Mutational analysis of a minibinder against a streptococcal DUF6630 family protein

The target is a DUF6630 family protein from Streptococcus, possibly a single domain of it.

Target sequence: PYDIIESVKILIVIKDILGDKLMTDKEKSIYRDIIHLLTDNTTVHENLEQCLESPKGYLISNFDRFDERGMDEDDNEHDIVWIAIVDELLETGKVVELDCRVELEDFLYVFQPLVDAAGLELSDEWFDEDESVPQWCNILDKKWLSEDTYVAGIDIDSDSYVIFPSQRETLKKLLLLGKQLNHRFDLAKNL

Starting binder sequence: PPKTAEELAQELISVLFDLRLEMDAAADQGPTDESDEKIQRLISRAKRLYDELVAAAKEEAAQ

Folding the sequences together gives this model.
């Protein structure tokens, strides 16, 4: 006799096993290169190694953060890893996340610590408060030309901007590595 | 040793990124002889890399 319930259980196990085999060693190596370009924090490195070995395990251990972003363990493992990288950088102050509707005053307040850490100038007189994050980042790119430094962005497919100051050569490396994973680093003004 | 299509594509993307930044800087600050020369060198490199990329891609596709 035919057992539909047992067949469904078998398909669930196969789907789970195939999900665990989607991320290759080459892809993990590229993620490590990205992570090490973005931070020297060894605790972040250790947390993200655990994420690379078990993205679903990382999500479960950090469920509230992922749930807040509308994600669960059924999401694509590459998306889980990408968000994990951003969240670890946010937690350790290496990037900032800004709502697309952020007002200029809050943009400056939130971004100022990163700009200070990079040794860069930031003046509220440079900006038109009626513009938005891409236009403000474009202004900063112009102001920081002598430092060969630009506002980089990490695309997480959301209505927020994840940004940080980056030297040109670092941003190019990140952009090229991200493309190999179908993830996007770019000038924030182009996001 | 010959470069792969993937390696050539990465080099081309890097050159195009630099070219865009140099063009944006010249548009903002005004072109100079120096910026014009640098932009022309980047264009020439991009053209050579594109030709090499197409050749490498054709050879790899031919198995």
């Amino acid at each position: 006799p035919y057992d539909i319930i047992e067949s469904v259980k078998i398909l669930i196990v196969i789907k789970d096993i195939l999900g665990d085999k989607l991320m290759t060693d080459k892809e993990k190596s590229i993620y490590r290169d990205i992570i090490h370009l973005l931070t020297d924090n060894t605790t972040v490195h250790e947390n993200l190694e655990q994420c690379l070995e078990s993205p679903k395990g990382y999500l479960i251990s950090n469920f509230d953060r992922f749930d807040e972003r509308g994600m669960d363990e059924d999401d694509n493992e590459h998306d889980i890893v990408w968000i994990a990288i951003v969240d670890e950088l946010l937690e350790t102050g290496k990037v900032v996340e800004l709502d697309c509707r952020v007002e200029l005053e809050d943009f400056l307040y939130v971004f100022q610590p990163l700009v200070d850490a990079a040794g860069l100038e930031l003046s509220d007189e440079w900006f038109d408060e009626d513009e938005s994050v891409p236009q403000w980042c474009n202004i900063l790119d112009k102001k920081w030309l002598s430092e060969d430094t630009y506002v980089a962005g990490i695309d997480i497919d959301s209505d927020s901007y994840v940004i940080f100051p980056s030297q040109r050569e670092t941003l190019k490396k990140l952009l090229l590595l991200g493309k190999q994973l179908n993830h996007r680093f770019d000038l924030a003004k182009n996001l | 040793p010959p470069k792969t299509a993937e390696e050539l594509a990465q080099e081309l993307i890097s050159v195009l990124f630099d070219l865009r930044l140099e063009m944006d800087a010249a548009a903002d600050q005004g072109p100079t002889d120096e910026s014009d020369e640098k932009i022309q060198r980047l264009i020439s490199r991009a053209k050579r890399l594109y030709d090499e990329l197409v050749a490498a891609a054709k050879e790899e596709a031919a198995q």

All structures and binding effects described here are computed, not measured.

1. The A9S/K58I variant is evaluated, and the predicted effect is beneficial. Neither binder position, 9 in the first helix or 58 in the second, touches the target steadily before or after mutation, so the contacts do not explain the gain. This variant becomes the reference.

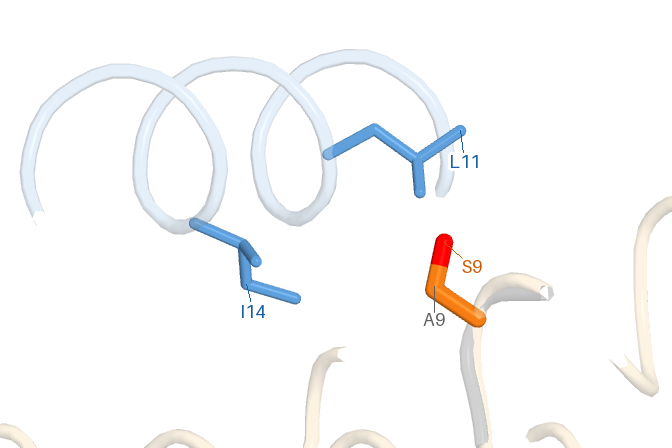
A9S near target L11 and I14, with the old binder laid onto the new pose, the old side chain gray, the new one orange and target residues blue. Only one of the repeated predictions is pictured each time, with dashes for its possible hydrogen bonds; the text follows the consensus of the predictions, so the two can differ.

2. The Q10H/E22S variant is dropped, as it is predicted to bind far worse. H10 keeps the contact with target L176 and adds Q180, but serine is too short and lacks the charge to replace the salt bridge from E22 to target R168. Losing that pair plausibly outweighs the added packing.

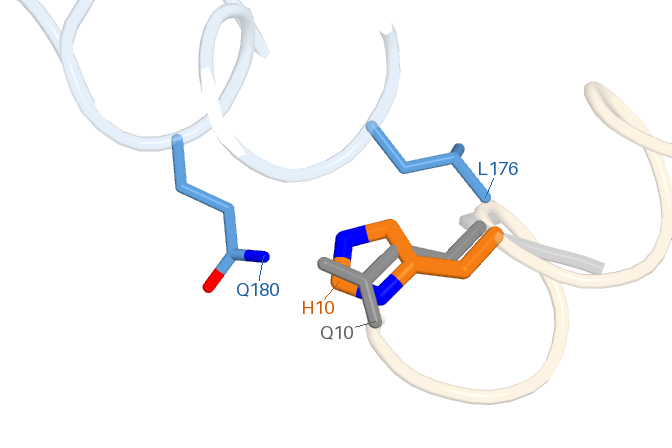
Q10H with target L176 and Q180.

3. Introducing I13L/L21Y into the binder sharply decreases its predicted affinity. In the reference, I13 rests against target L176 and K179, and L21 against Y150 and R168. The variant has no reliable binding mode to inspect, although a bulky tyrosine may be hard to accommodate at 21.

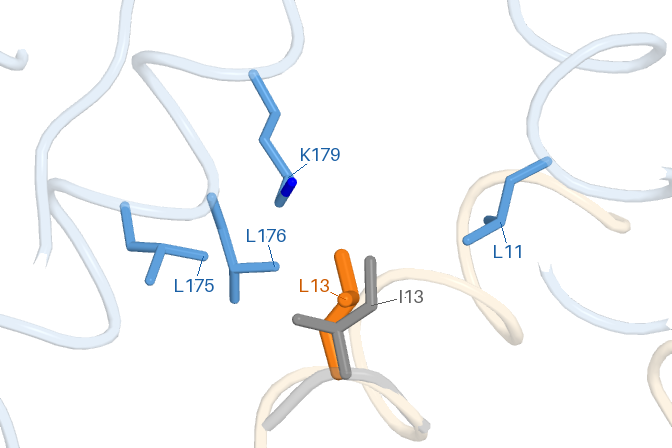
I13L laid onto the earlier pose, with target L11, L175, L176 and K179.

4. For Q10L/R20Q, the computed verdict is favorable, and both mutations enter the reference. Where glutamine met only target L176, L10 also reaches K179 and Q180, whose side-chain carbons offer a leucine further nonpolar surface. Q20 forms a hydrogen bond to target N190, whereas arginine had no steady partner. Either gain could offset the losses elsewhere: binder S14 trades its hydrogen bond to K172 for packing against L176, and D28 loses a salt bridge to K142.

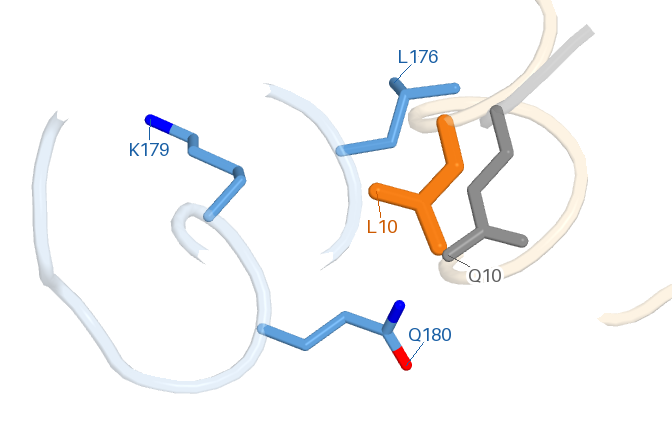
Q10L with target L176, K179 and Q180.

5. The E6D/L21F variant is set aside, with much weaker predicted binding. D6 gives up a glancing contact with target K26 and Q180. F21 meets the same target residues as leucine (Y150, R168 and L187), but binder F17, D18 and A25 lose packing against L187, K172 and L145, respectively, even as S14 regains its hydrogen bond. The larger ring may prevent the helix from seating closely.

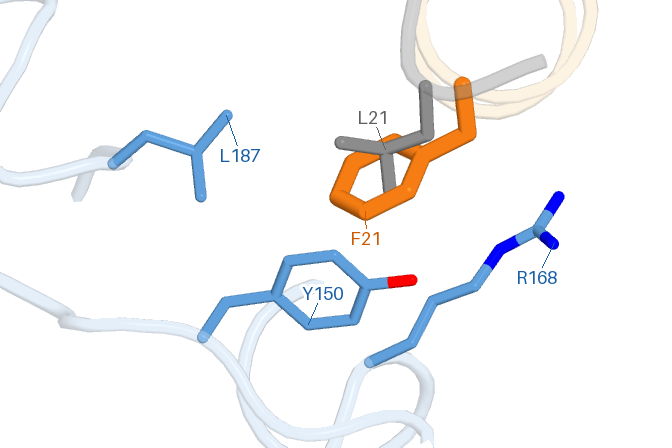
L21F with target Y150, R168 and L187.

6. Introducing D18W/D24Q greatly lowers the predicted affinity, and no dependable complex emerges. Binder D18 normally bridges target R168 and K172, despite the like charge of nearby E169, while D24 pairs with K189. Removing both carboxylates probably deprives this basic surface of important partners.

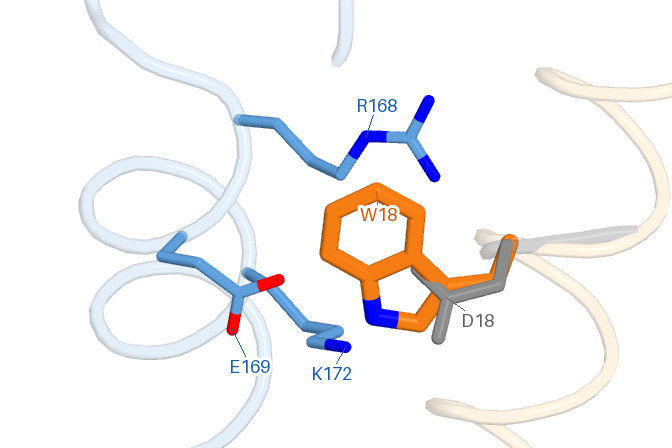
D18W laid onto the earlier pose, with target R168, E169 and K172.

7. Evaluation of L10V/I13L gives a detrimental prediction. Both binder residues retain only target L176: the shorter V10 loses K179 and Q180, and L13, branched differently from isoleucine, loses K179. Binder S14 and F17 also shed contacts with L176 and L187. Hydrophobicity alone thus seems insufficient here, and reach and shape appear to matter.

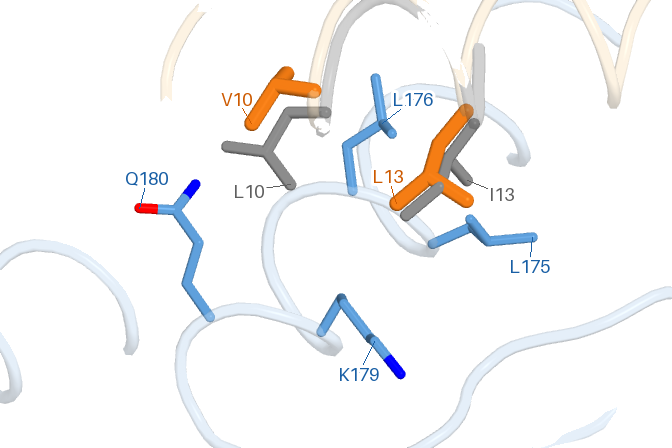
I13L and L10V with target L175, L176, K179 and Q180.

8. The I13M/D18R variant is discarded, since it is expected to bind much more weakly and cannot be placed reliably on the target. Methionine puts a flexible chain where isoleucine met target L176 and K179. Arginine reverses the charge facing target R168 and K172, likely turning attraction into repulsion.

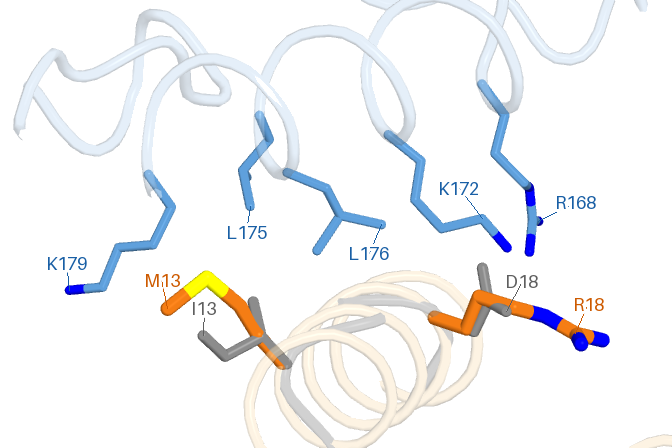
I13M and D18R laid onto the earlier pose, with target R168, K172, L175, L176 and K179.

9. Introducing S14T/Q29M causes a large fall in predicted affinity. Serine lay against target L176, whereas T14 only grazes L176 and K172, and M29 meets target L145 as glutamine did. The extra methyl group at 14 may fit poorly, but these modest changes hardly account for the size of the loss.

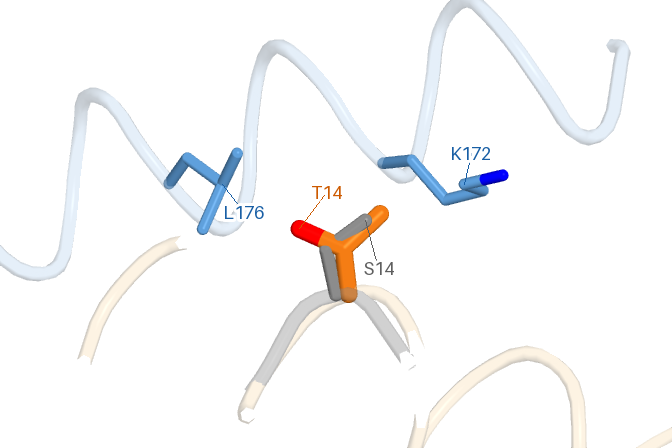
S14T with target K172 and L176.

10. For E6D/F17L, the predicted effect is strongly detrimental. Binder F17 spans target L171, K172, L175 and L187, while leucine keeps only K172 and L187, apparently leaving this hydrophobic site underfilled. D6 again loses its marginal contacts, and because it also appears in step 5, its own contribution cannot be excluded.

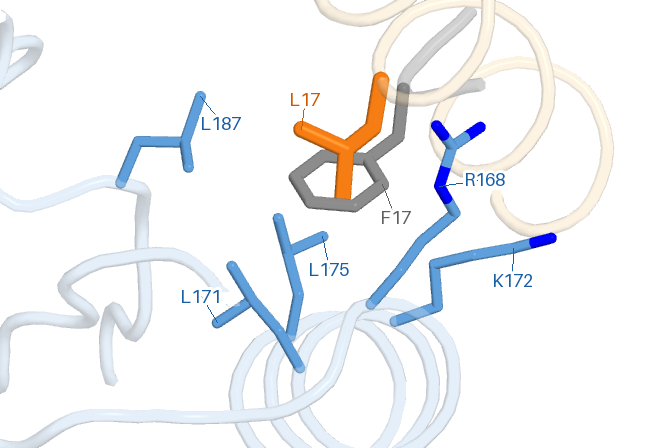
F17L with target R168, L171, K172, L175 and L187.

11. The L10W/D28Q variant is rejected, with far poorer modelled binding. Q28 adds target L145 to the existing K142 contact, but W10 keeps only Q180, abandoning L176 and K179. Binder S14 also leaves L176, and Q20 loses its hydrogen bond to N190. The indole may be too large to sit where leucine does.

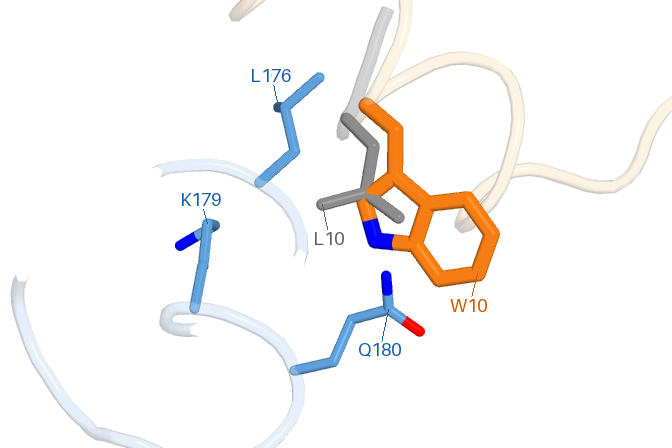
L10W with target L176, K179 and Q180.

12. Introducing L21V/D28T increases the predicted affinity, and this variant becomes the reference. V21 keeps target Y150 and R168 while giving up L187, and T28 packs against target L145 as well as K142. A compact valine may ease the fit, and threonine's methyl group should suit a leucine neighbor better than a carboxylate does. The two contributions cannot be separated.

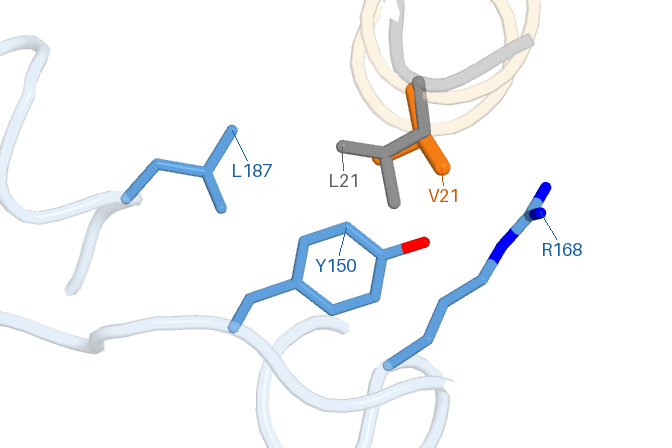
L21V with target Y150, R168 and L187.

13. The computed verdict on D18P/D24Y is strongly unfavorable, with no credible bound structure. As in step 6, the binder loses the acids that pair with target R168, K172 and K189. Proline, lacking a backbone amide hydrogen, may also distort the binding helix.

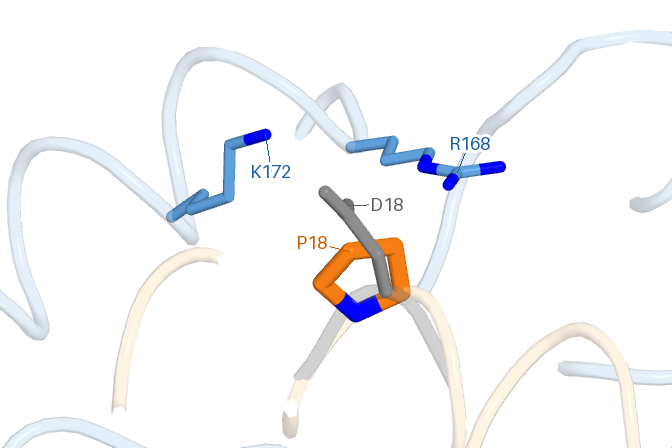
D18P laid onto the earlier pose, with target R168 and K172.

14. The F17S/E22Q variant is not retained, as predicted binding is far weaker and its placement is uncertain. Serine cannot cover the target leucines that F17 contacts, and glutamine lacks the charge that paired E22 with target R168. Both hydrophobic and electrostatic anchoring are probably weakened.

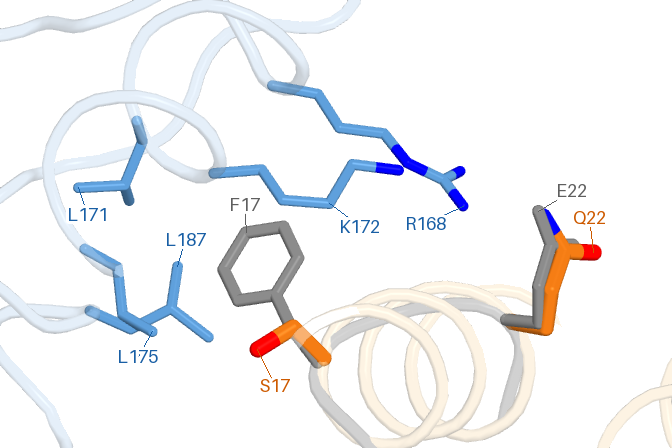
F17S and E22Q laid onto the earlier pose, with target R168, L171, K172, L175 and L187.

15. Introducing F17Y/V21I markedly reduces the predicted affinity and leaves no well-defined complex, although each mutation adds just one heavy atom. The tyrosine hydroxyl may be unwelcome among target L171, L175 and L187. Isoleucine could alter the fit against Y150 and R168, though size alone is an unlikely cause, since leucine was accommodated there.

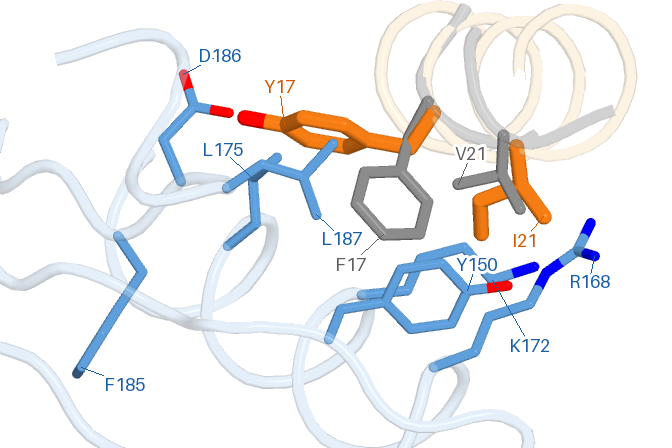
F17Y and V21I laid onto the earlier pose, with target Y150, R168, K172, L175 and L187.

16. Assessed next, I13V/E22R is predicted to be highly detrimental. V13 preserves the contacts with target L176 and K179, although binder L10 loses L176. R22 finds no steady partner, and target R168 loses its salt bridges to both 22 and D18. Charge reversal beside that arginine is the likelier cause.

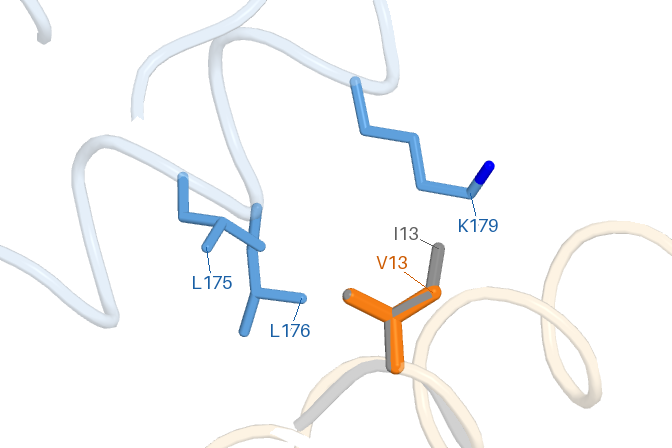
I13V with target L175, L176 and K179.

17. The I13S/E22P variant is dropped, being expected to bind far worse. The binder shifts: S13 and L10 both detach from the target patch around L176 and K179, and P22 meets L145 in place of the R168 salt bridge. New contacts from binder S14 to K172, F17 to Y150 and D18 to R168 do not compensate. A small polar residue at 13 probably cannot hold this patch, and proline may strain the helix.

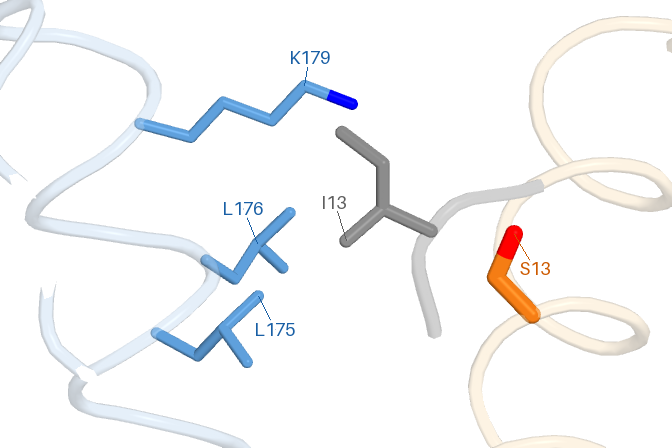
I13S with target L175, L176 and K179.

18. Introducing D24Q/T28D decreases the predicted affinity. Q24 merely brushes target K189, where aspartate formed a salt bridge. D28 gains a salt bridge to target K142 but gives up L145, so the new ion pair seems not to repay the two lost interactions.

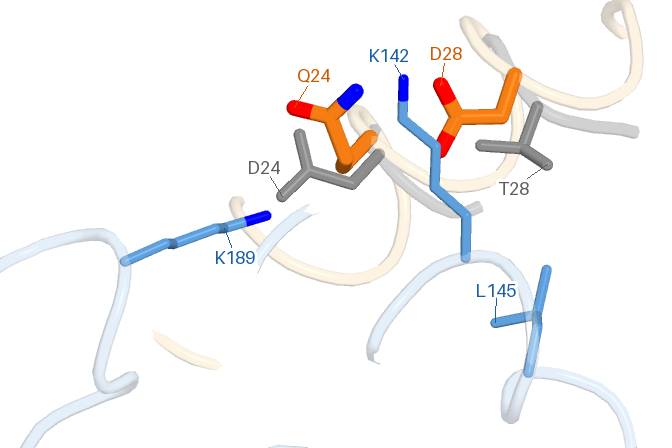
T28D and D24Q with target K142, L145 and K189.

The best design is the reference from step 12, which carries A9S/Q10L/R20Q/L21V/D28T/K58I. It is predicted to bind far better than the starting binder, with a confidently modelled interface.

Final binder sequence: PPKTAEELSLELISVLFDLQVEMDAAATQGPTDESDEKIQRLISRAKRLYDELVAAAIEEAAQ

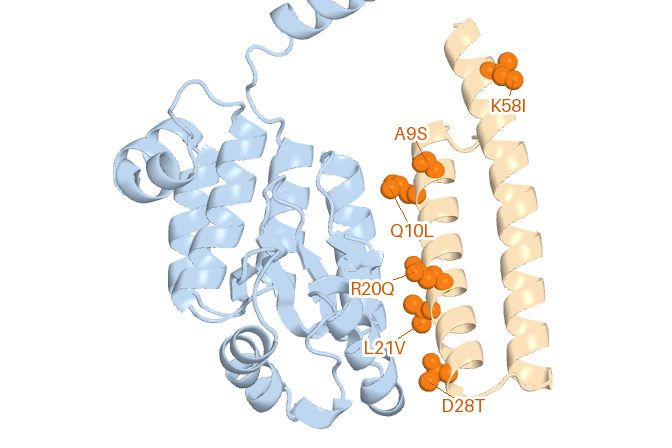
The final complex, with the target pale blue, the binder pale orange and the side chains that differ from the start as orange spheres.

Because mutations were made in pairs, preferences at single positions remain inferences. The predictions favor a first helix that combines closely fitted nonpolar residues with well-placed acids. Binder L10 and I13 cover target L176 and K179, with a small serine alongside at 14, and F17 occupies the site formed by L171, K172, L175 and L187. A compact valine at 21 suits Y150 and R168, and A25, T28 and Q29 gather around L145. Among polar positions, the predictions favor binder D18 facing R168 and K172, E22 facing R168, D24 facing K189, and a glutamine at 20 that can hydrogen-bond to N190. They argue against neutralizing or reversing those acids, placing proline in the binding helix, putting aromatic rings at 10 or 21, and replacing I13 or F17, even with close chemical relatives.